User: The target is a DUF6265 domain-containing protein from Sphingomonadales: MTHPAPAQTVEGLGWLAGDWAELRGELLTEESWMPPRGGMLIGMNRAGTAERVAMFEFMRIAAGEGGRLALHVQPRGAPASAFPATAFTQNSITFENAAHDYPQRIRYWREGEVLMAEISLADGSKPFRWRFERKR

The starting nanobody, numbered sequentially along its chain, is: QVQLVESGGGLVQPGGSLRLSCAASGFTVSDQIMYWVRQAPGKGPEWLSHMGFSGIPKKYTDSVKGRFTISRDNAKNTLYLQMNSLKPDDTAVYYCVARDISEYFAVYWGQGTQVTVSS

This is the structural model for those sequences.
Amino acid sequence: MTHPAPAQTVEGLGWLAGDWAELRGELLTEESWMPPRGGMLIGMNRAGTAERVAMFEFMRIAAGEGGRLALHVQPRGAPASAFPATAFTQNSITFENAAHDYPQRIRYWREGEVLMAEISLADGSKPFRWRFERKR
Amino acid sequence: QVQLVESGGGLVQPGGSLRLSCAASGFTVSDQIMYWVRQAPGKGPEWLSHMGFSGIPKKYTDSVKGRFTISRDNAKNTLYLQMNSLKPDDTAVYYCVARDISEYFAVYWGQGTQVTVSS
């Protein structure tokens, strides 16, 4: 098998589940993922300061018609944008949609107890990362 | 709509100074997290410093600490990077980056301005 894109189920994404936060100066970003169940991971993200929530998003990871996993993102509940999965390992997954201006690539991976998230152009240029620690 | 335009780059001798500007339109710089990032040829991006809502500069990377200063002028909607004691290793394209906290994936990159430090 040399196929780079995953044909796996969401059950291999248990490492993503949890309640996560990154504090970067004044900006608190919180992300939560329910454990995989029934072919789906459900998540949400909220960001802002101690005094003001600036944004929230709903997210899900599920297989499409062809069995390929995709990340669906709904800013403030708007209709979803989809990013099909193109690669994964035991503790990482990459989603891509080259039709978007930015981002075109969204990656999640674990570094020990830390959850990393990164967006970029498809070739990895112009990256932006979050370094999430588990919430207490 | 959102646009970040860097300027002020150029060729400078070692030990010299430059001030980079990042003029923003389509949003207010004080409402966002603003960053300076540089990328030398063949290297990955290096995140130099950032400024959040308070306007207090945040952690500088070790390679520029003490030599570079981030600041902003809210009336001009502009972010600045004052670069002193420049070294050849500072040669790079310098980018202004905005994290628009109204959306999770809303990040905007400027086009970049070239800084070349050579004798």
């Amino acid at each position: 098998m040399t196929h780079p894109a995953p044909a796996q189920t969401v059950e291999g994404l248990g490492w993503l589940a949890g309640d996560w936060a990154e504090l970067r100066g004044e900006l608190l970003t919180e992300e939560s993922w329910m454990p995989p169940r029934g072919g789906m991971l459900i998540g949400m993200n909220r960001a802002g300061t101690a005094e003001r929530v600036a944004m929230f998003e709903f997210m899900r990871i599920a297989a499409g018609e062809g069995g390929r996993l995709a990340l669906h993102v709904q800013p403030r509940g708007a209709p979803a944008s989809a990013f099909p999965a193109t690669a994964f390992t035991q503790n990482s997954i990459t989603f891509e949609n080259a039709a978007h201006d930015y981002p075109q690539r969204i990656r999640y991976w674990r570094e020990g107890e830390v959850l990393m998230a990164e967006i970029s152009l498809a070739d990895g240029s112009k990256p932006f990362r979050w370094r999430f620690e588990r919430k207490r | 709509q959102v646009q970040l335009v860097e300027s002020g780059g150029g060729l400078v001798q070692p030990g010299g100074s430059l001030r980079l500007s990042c003029a923003a339109s389509g949003f207010t710089v004080s409402d966002q997290i603003m960053y300076w990032v540089r990328q030398a040829p063949g290297k990955g991006p290096e995140w130099l410093s950032h400024m959040g809502f308070s306007g207090i500069p945040k952690k500088y990377t070790d390679s520029v600490k003490g030599r570079f200063t981030i600041s902003r002028d809210n009336a001009k909607n502009t972010l600045y990077l004052q670069m002193n004691s420049l070294k050849p290793d500072d040669t790079a394209v310098y980018y202004c980056v905005a994290r628009d906290i109204s959306e999770y994936f809303a990040v905007y990159w400027g086009q970049g301005t070239q800084v070349t430090v050579s004798s």

Reply: All structures and binding effects here are computed estimates, untested by experiment.

User: How is binding affected by G52H and S102P in the binder?

Reply: Very negatively, the prediction says. Binder G52 in CDR2 only grazes target E26, while S102 in CDR3 brushes target A54, M55 and R76. The candidate has no reliable pose, and such light contacts explain little. Histidine may crowd the site, or proline may distort the loop. The starting design remains the running best.

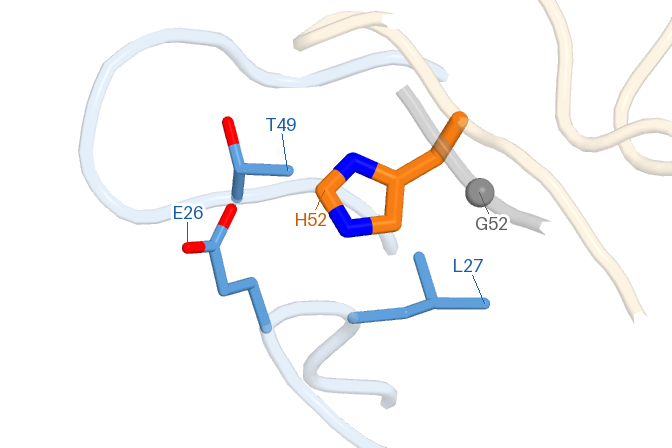
G52H is shown near target E26, L27 and T49, with the old side chain gray, the new one orange and target residues blue. Each close-up shows one of several predicted models, with close polar atoms joined by dashes; only those that persist from model to model count as bonds in the text.

User: Could I33R, S102D and F105L cost the binder some of its grip?

Reply: Yes, the predicted grip loosens sharply. In the running best, binder I33 in CDR1 rests against target L27, and F105 in CDR3 sits among target V73, P103, I106 and I119. The candidate cannot be placed confidently. Adding charges near hydrophobic surfaces and removing an aromatic ring could each hurt, but their effects are not separated.

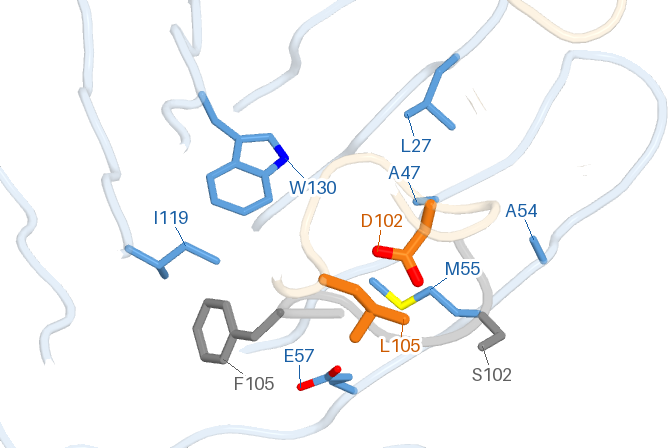
F105L and S102D are overlaid on the earlier pose, with target A54, M55, E57 and I119.

User: Is binding lower or higher after S54T, E103D and Y104M?

Reply: Lower, as modeled. Binder S54 hydrogen-bonds to target E26, and binder E103 lies against target P75. Y104 in CDR3 hydrogen-bonds to target E31, makes a backbone hydrogen bond with E57, and nestles against N45, M55, M59 and W130. Losing that network is a plausible cause, though the substitutions come together and the new pose is uncertain.

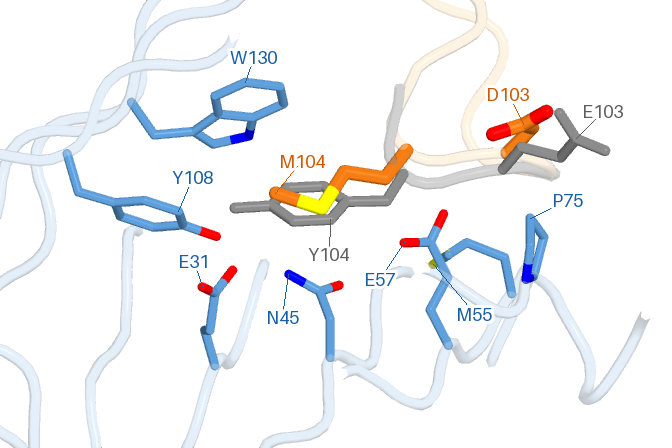
Y104M and E103D appear with target E31, E57, P75 and W130.

User: Classify Y104L alone as affinity-enhancing, affinity-reducing or neutral.

Reply: Affinity-reducing, by prediction. No dependable pose emerges, but this candidate isolates binder position 104. Leucine has neither tyrosine's ring nor a hydroxyl to offer target E31, so a purely aliphatic side chain seems a poor match for this partly acidic pocket.

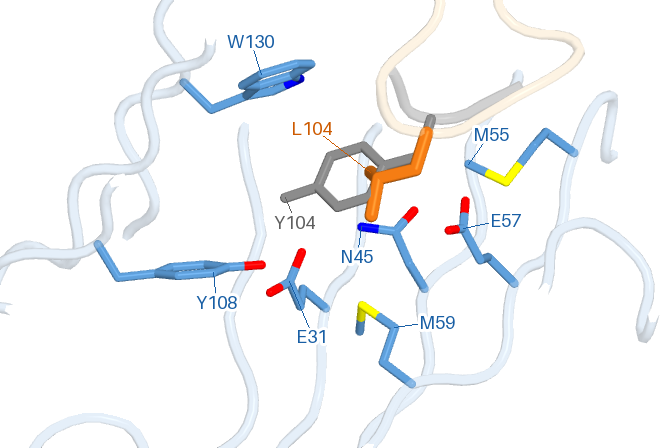
Y104L is drawn among target E31, N45, M55, E57 and W130.

User: How would you describe the impact of I101V and Y104R on binding?

Reply: Strongly positive in the prediction, and this candidate becomes the running best. Binder V101 keeps isoleucine's contacts with target L27 and A54. R104 forms salt bridges with target E31 and E57, hydrogen-bonds to Y108, and lies along N45, M55 and M59. Binder F105 loses its contact with target V73. Pairing a positive charge with the pocket's glutamates probably drives the gain, although a contribution from I101V cannot be excluded.

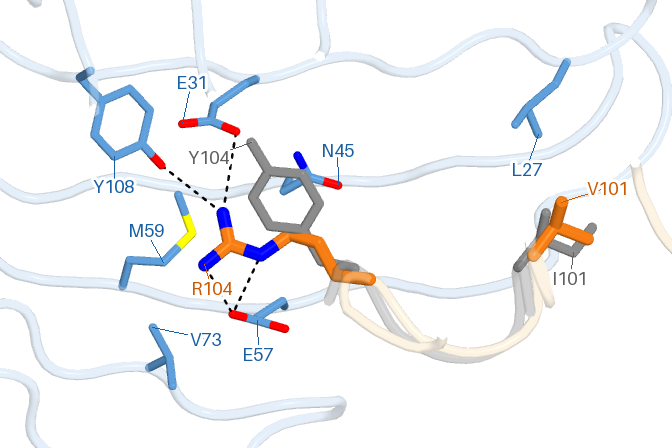
Y104R and I101V are shown with target L27, E31, E57 and Y108.

User: How is binding affected by F53Y and R104K?

Reply: Negatively, by a wide computed margin. Binder K104 keeps the salt bridge to target E31 and the hydrogen bond to Y108, but loses the bridge to E57 and the contact with M59. In CDR2, Y53 still touches target T49 and trades packing against E26 for a backbone hydrogen bond. Lysine's compact amine may not span the glutamates as arginine's broad guanidinium does, though F53Y could share the blame.

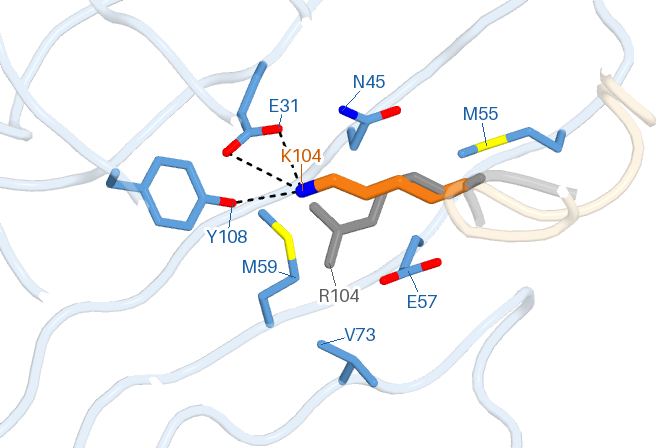
R104K appears beside target E31, E57, M59 and Y108.

User: Could R99V weaken the binder's hold on the target?

Reply: Yes, the modeled hold weakens greatly. Binder R99 in CDR3 leans on target F128, and with valine there is no trustworthy pose. A short, beta-branched side chain may fail to reach that ring or may alter the shape of the loop.

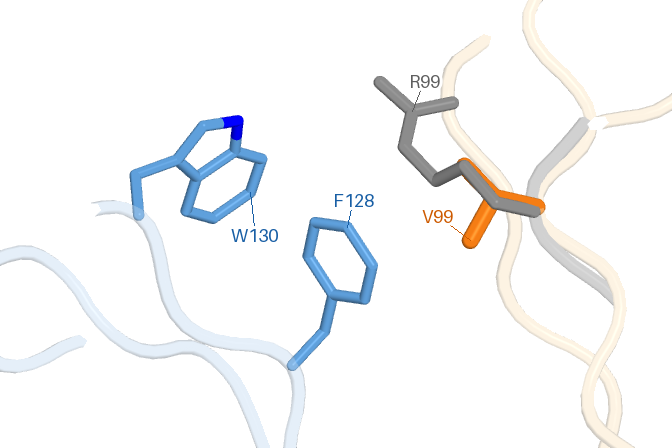
R99V is drawn with target F128 and W130.

User: Is binding lower or higher after F53L, S102L and R104T?

Reply: Much lower, according to the prediction. The candidate's placement is unresolved, so only the old contacts offer clues. Threonine is short and uncharged, and cannot reproduce binder R104's salt bridges to target E31 and E57. Removing binder F53's ring from target E26 and T49, or enlarging the lightly engaged S102, may add to the cost.

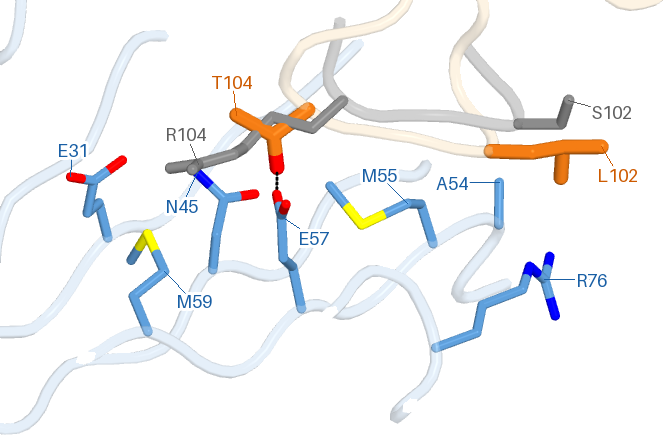
R104T and S102L are shown with target E31, A54, E57 and R76.

User: Would you classify I33F with R104M as affinity-enhancing, affinity-reducing or neutral?

Reply: Strongly affinity-reducing, as computed. Binder F33 retains target L27 and also reaches E26, with which binder S54 gains a backbone hydrogen bond. M104 fits against target N45, M55, E57 and W130, but the salt bridges and the hydrogen bond to Y108 disappear. Filling the pocket is probably no substitute for pairing its charges, although I33F has no separate test.

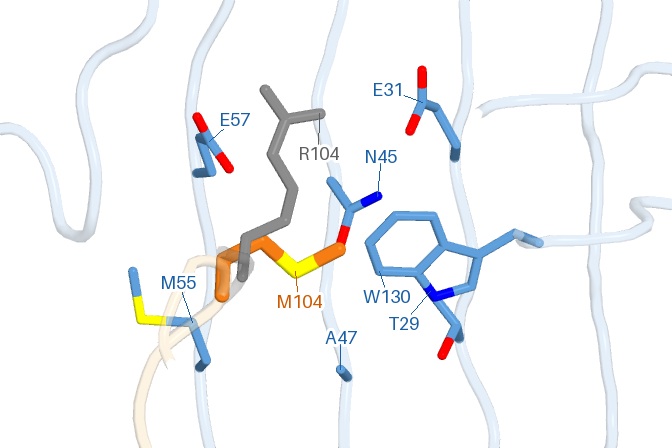
R104M appears among target E31, N45, M55, E57 and W130.

User: What impact would you expect from Q32Y, I56T and K58A?

Reply: A positive one, the prediction indicates, and all three join V101 and R104 in the running best. Binder position 32 in CDR1 and positions 56 and 58 in CDR2 make no persistent target contact before or after. Elsewhere, binder R99 now sits near the similarly charged target R24, which would ordinarily be unfavorable. The contacts do not explain this gain.

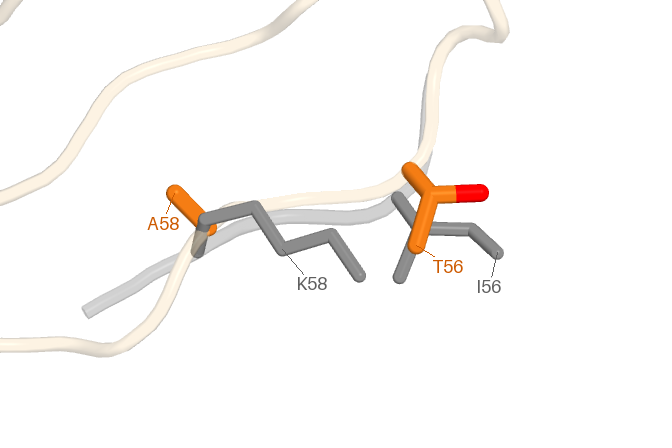
K58A and I56T are shown, with no target residue close enough to draw.

User: How is binding affected by V101N?

Reply: Very negatively, as modeled. Binder V101 in CDR3 sits against target L27, whereas asparagine merely skims L27, A47, G48, A54 and M55. Binder F53 picks up target L27 and binder R99 is no longer close to target R24, but R104 loses its packing with target N45 and M59. A polar amide seems ill suited to this hydrophobic spot and may unsettle the neighboring part of the loop.

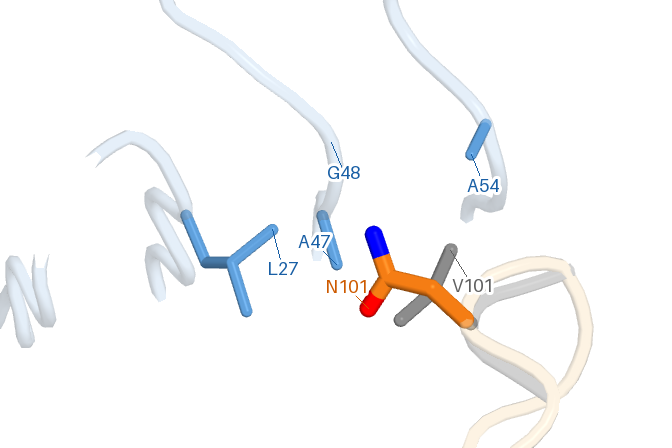
V101N is drawn near target L27, A47, G48 and A54.

User: Could S54G, E103S and V107P cost the binder some grip?

Reply: Yes, the expected grip is far looser. In the running best, binder S54 and E103 only brush target E26 and M55, respectively, while V107 in CDR3 presses against target Y102 and F128. No convincing pose is found for the candidate. Proline might disrupt that packing by restricting the backbone, but the other substitutions could matter too.

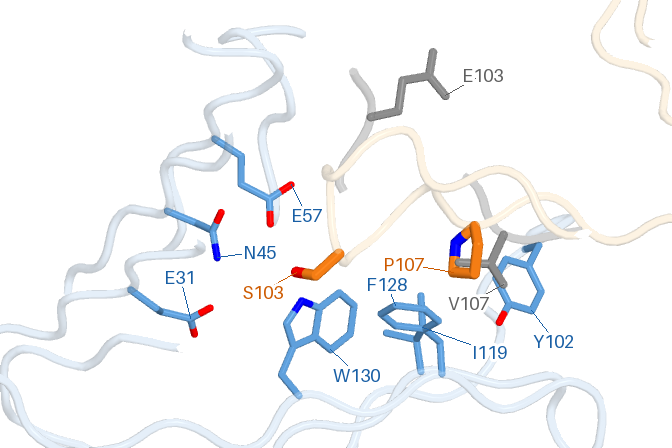
V107P and E103S appear with target Y102, I119, F128 and W130.

User: Is binding lower or higher after I33Y, Y35V and R104Q?

Reply: Far lower, by prediction. In CDR1, Y33 extends beyond target L27 to R24 and F128, but V35 loses tyrosine's contact with F128. Binder Q104 hydrogen-bonds to target E57 and touches M55 and P75, without any salt bridge. Binder W47 gains target P127, while binder R99 parts from target R24 and W130. The added packing apparently cannot offset the losses at 35 and 104.

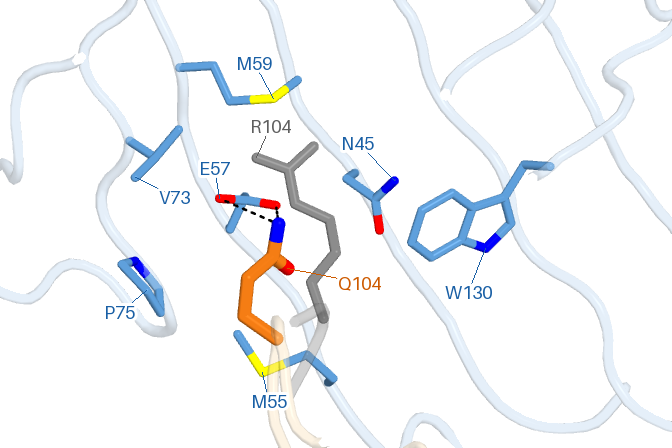
R104Q is shown among target M55, E57, P75 and W130.

User: Classify R99V with F105R as affinity-enhancing, affinity-reducing or neutral.

Reply: Heavily affinity-reducing in the prediction. Binder R99 rests on target F128 and W130, and binder F105 occupies the hydrophobic patch of target V73, P103, I106 and I119. Burying a charge there would probably be costly, but the new pose is uncertain. R99V alone already fares badly in an earlier background, so the share due to F105R is unknown.

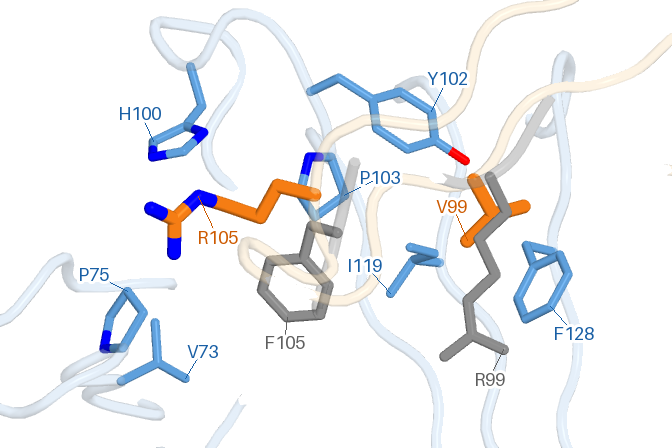
F105R and R99V are drawn with target V73, P103, I119 and F128.

User: How would you describe the impact of E103W?

Reply: Strongly negative, as computed. Binder E103 in CDR3 hardly touches target M55, whereas tryptophan settles against target P75. Binder S54 gains a hydrogen bond to target E26, and binder R99 is no longer near target R24, but R104 loses its packing with target N45. These shifts do not readily explain so large a drop, though the bulky ring may strain the loop.

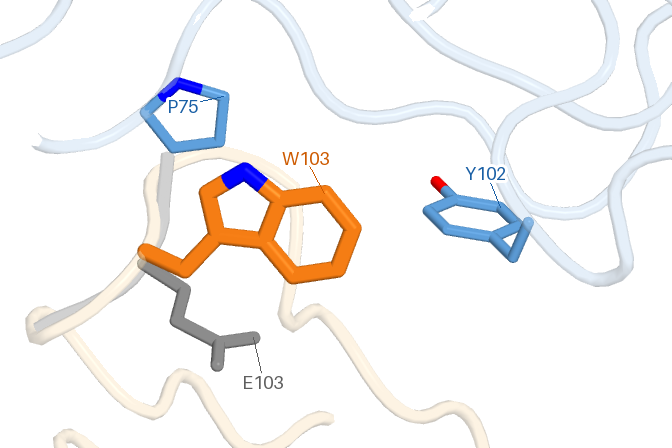
E103W appears beside target P75 and Y102.

User: How is binding affected by R99Q?

Reply: Positively, the prediction says, and Q99 enters the running best. It keeps the contact with target F128, gives up W130, and removes the positive charge near R24. Binder Y35 also gains packing against target R24. Relief of repulsion is a plausible reason, but valine removes the charge too and fares badly, so glutamine's reach, polarity or lack of beta-branching probably matters as well.

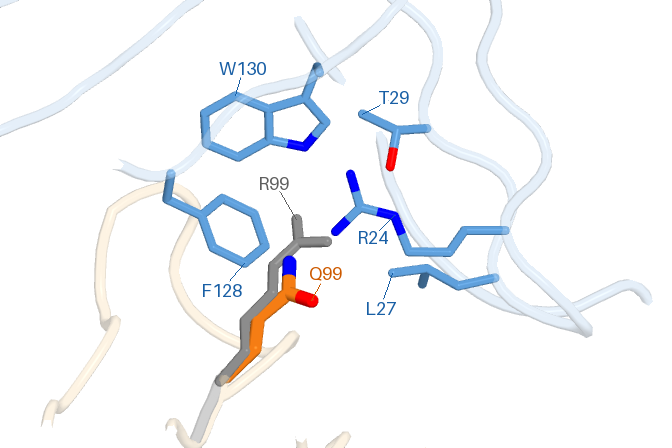
R99Q is shown with target R24, F128 and W130.

User: Could Y35G cost the binder some of its grip?

Reply: Yes, the predicted grip loosens greatly. Binder Y35 in CDR1 hydrogen-bonds to target R24 and lies against both R24 and F128. Glycine makes no lasting contact, and binder R104 also loses packing against target E57. Tyrosine likely suits this site by offering both a flat ring and a polar hydroxyl.

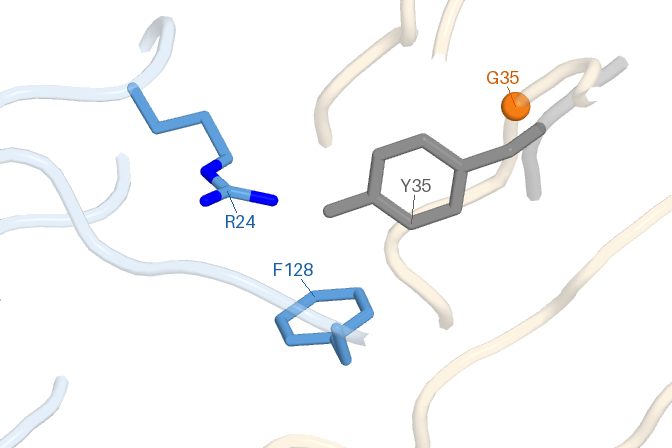
Y35G is drawn next to target R24 and F128.

User: Which design is best overall, and what does this target want from a binder?

Reply: The best carries Q32Y, I56T, K58A, R99Q, I101V and Y104R. It is predicted to bind far better than the start, with a confidently modeled interface. Its sequence is: QVQLVESGGGLVQPGGSLRLSCAASGFTVSDYIMYWVRQAPGKGPEWLSHMGFSGTPAKYTDSVKGRFTISRDNAKNTLYLQMNSLKPDDTAVYYCVAQDVSERFAVYWGQGTQVTVSS

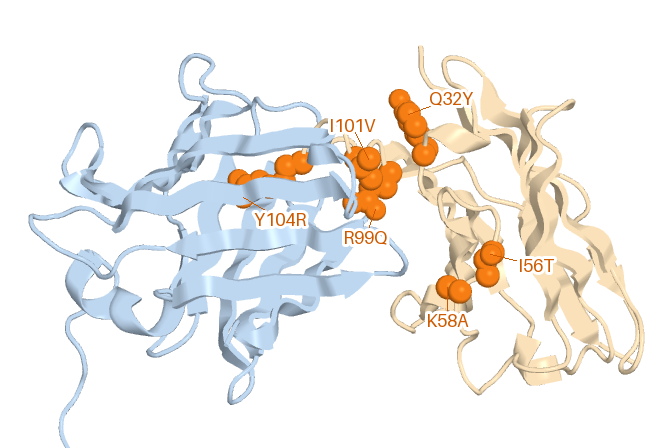
The final complex shows the target in pale blue and the binder in pale orange, with side chains that differ from the start as orange spheres.

Above all, the predictions favor arginine at binder position 104, bridging target E31 and E57 while packing against N45, M55 and M59. Every candidate that replaces it does much worse, even with lysine, though each carries other substitutions.

Around that charged center they favor hydrophobic contacts: binder I33 and V101 on target L27, binder F105 on target P103, I106 and I119, and binder V107 on target F128. Tyrosine at 35 and glutamine at 99 also meet target F128 without placing a positive charge beside target R24. Framework residues P45, W47 and W109 cover target K126 to F128, although no alternatives are tested there.

The predictions argue against asparagine at binder position 101, tryptophan at 103, valine at 99, leucine at 104 and glycine at 35. Prolines in CDR3 and a charge at 105 also look unfavorable, but that evidence comes only from combined substitutions.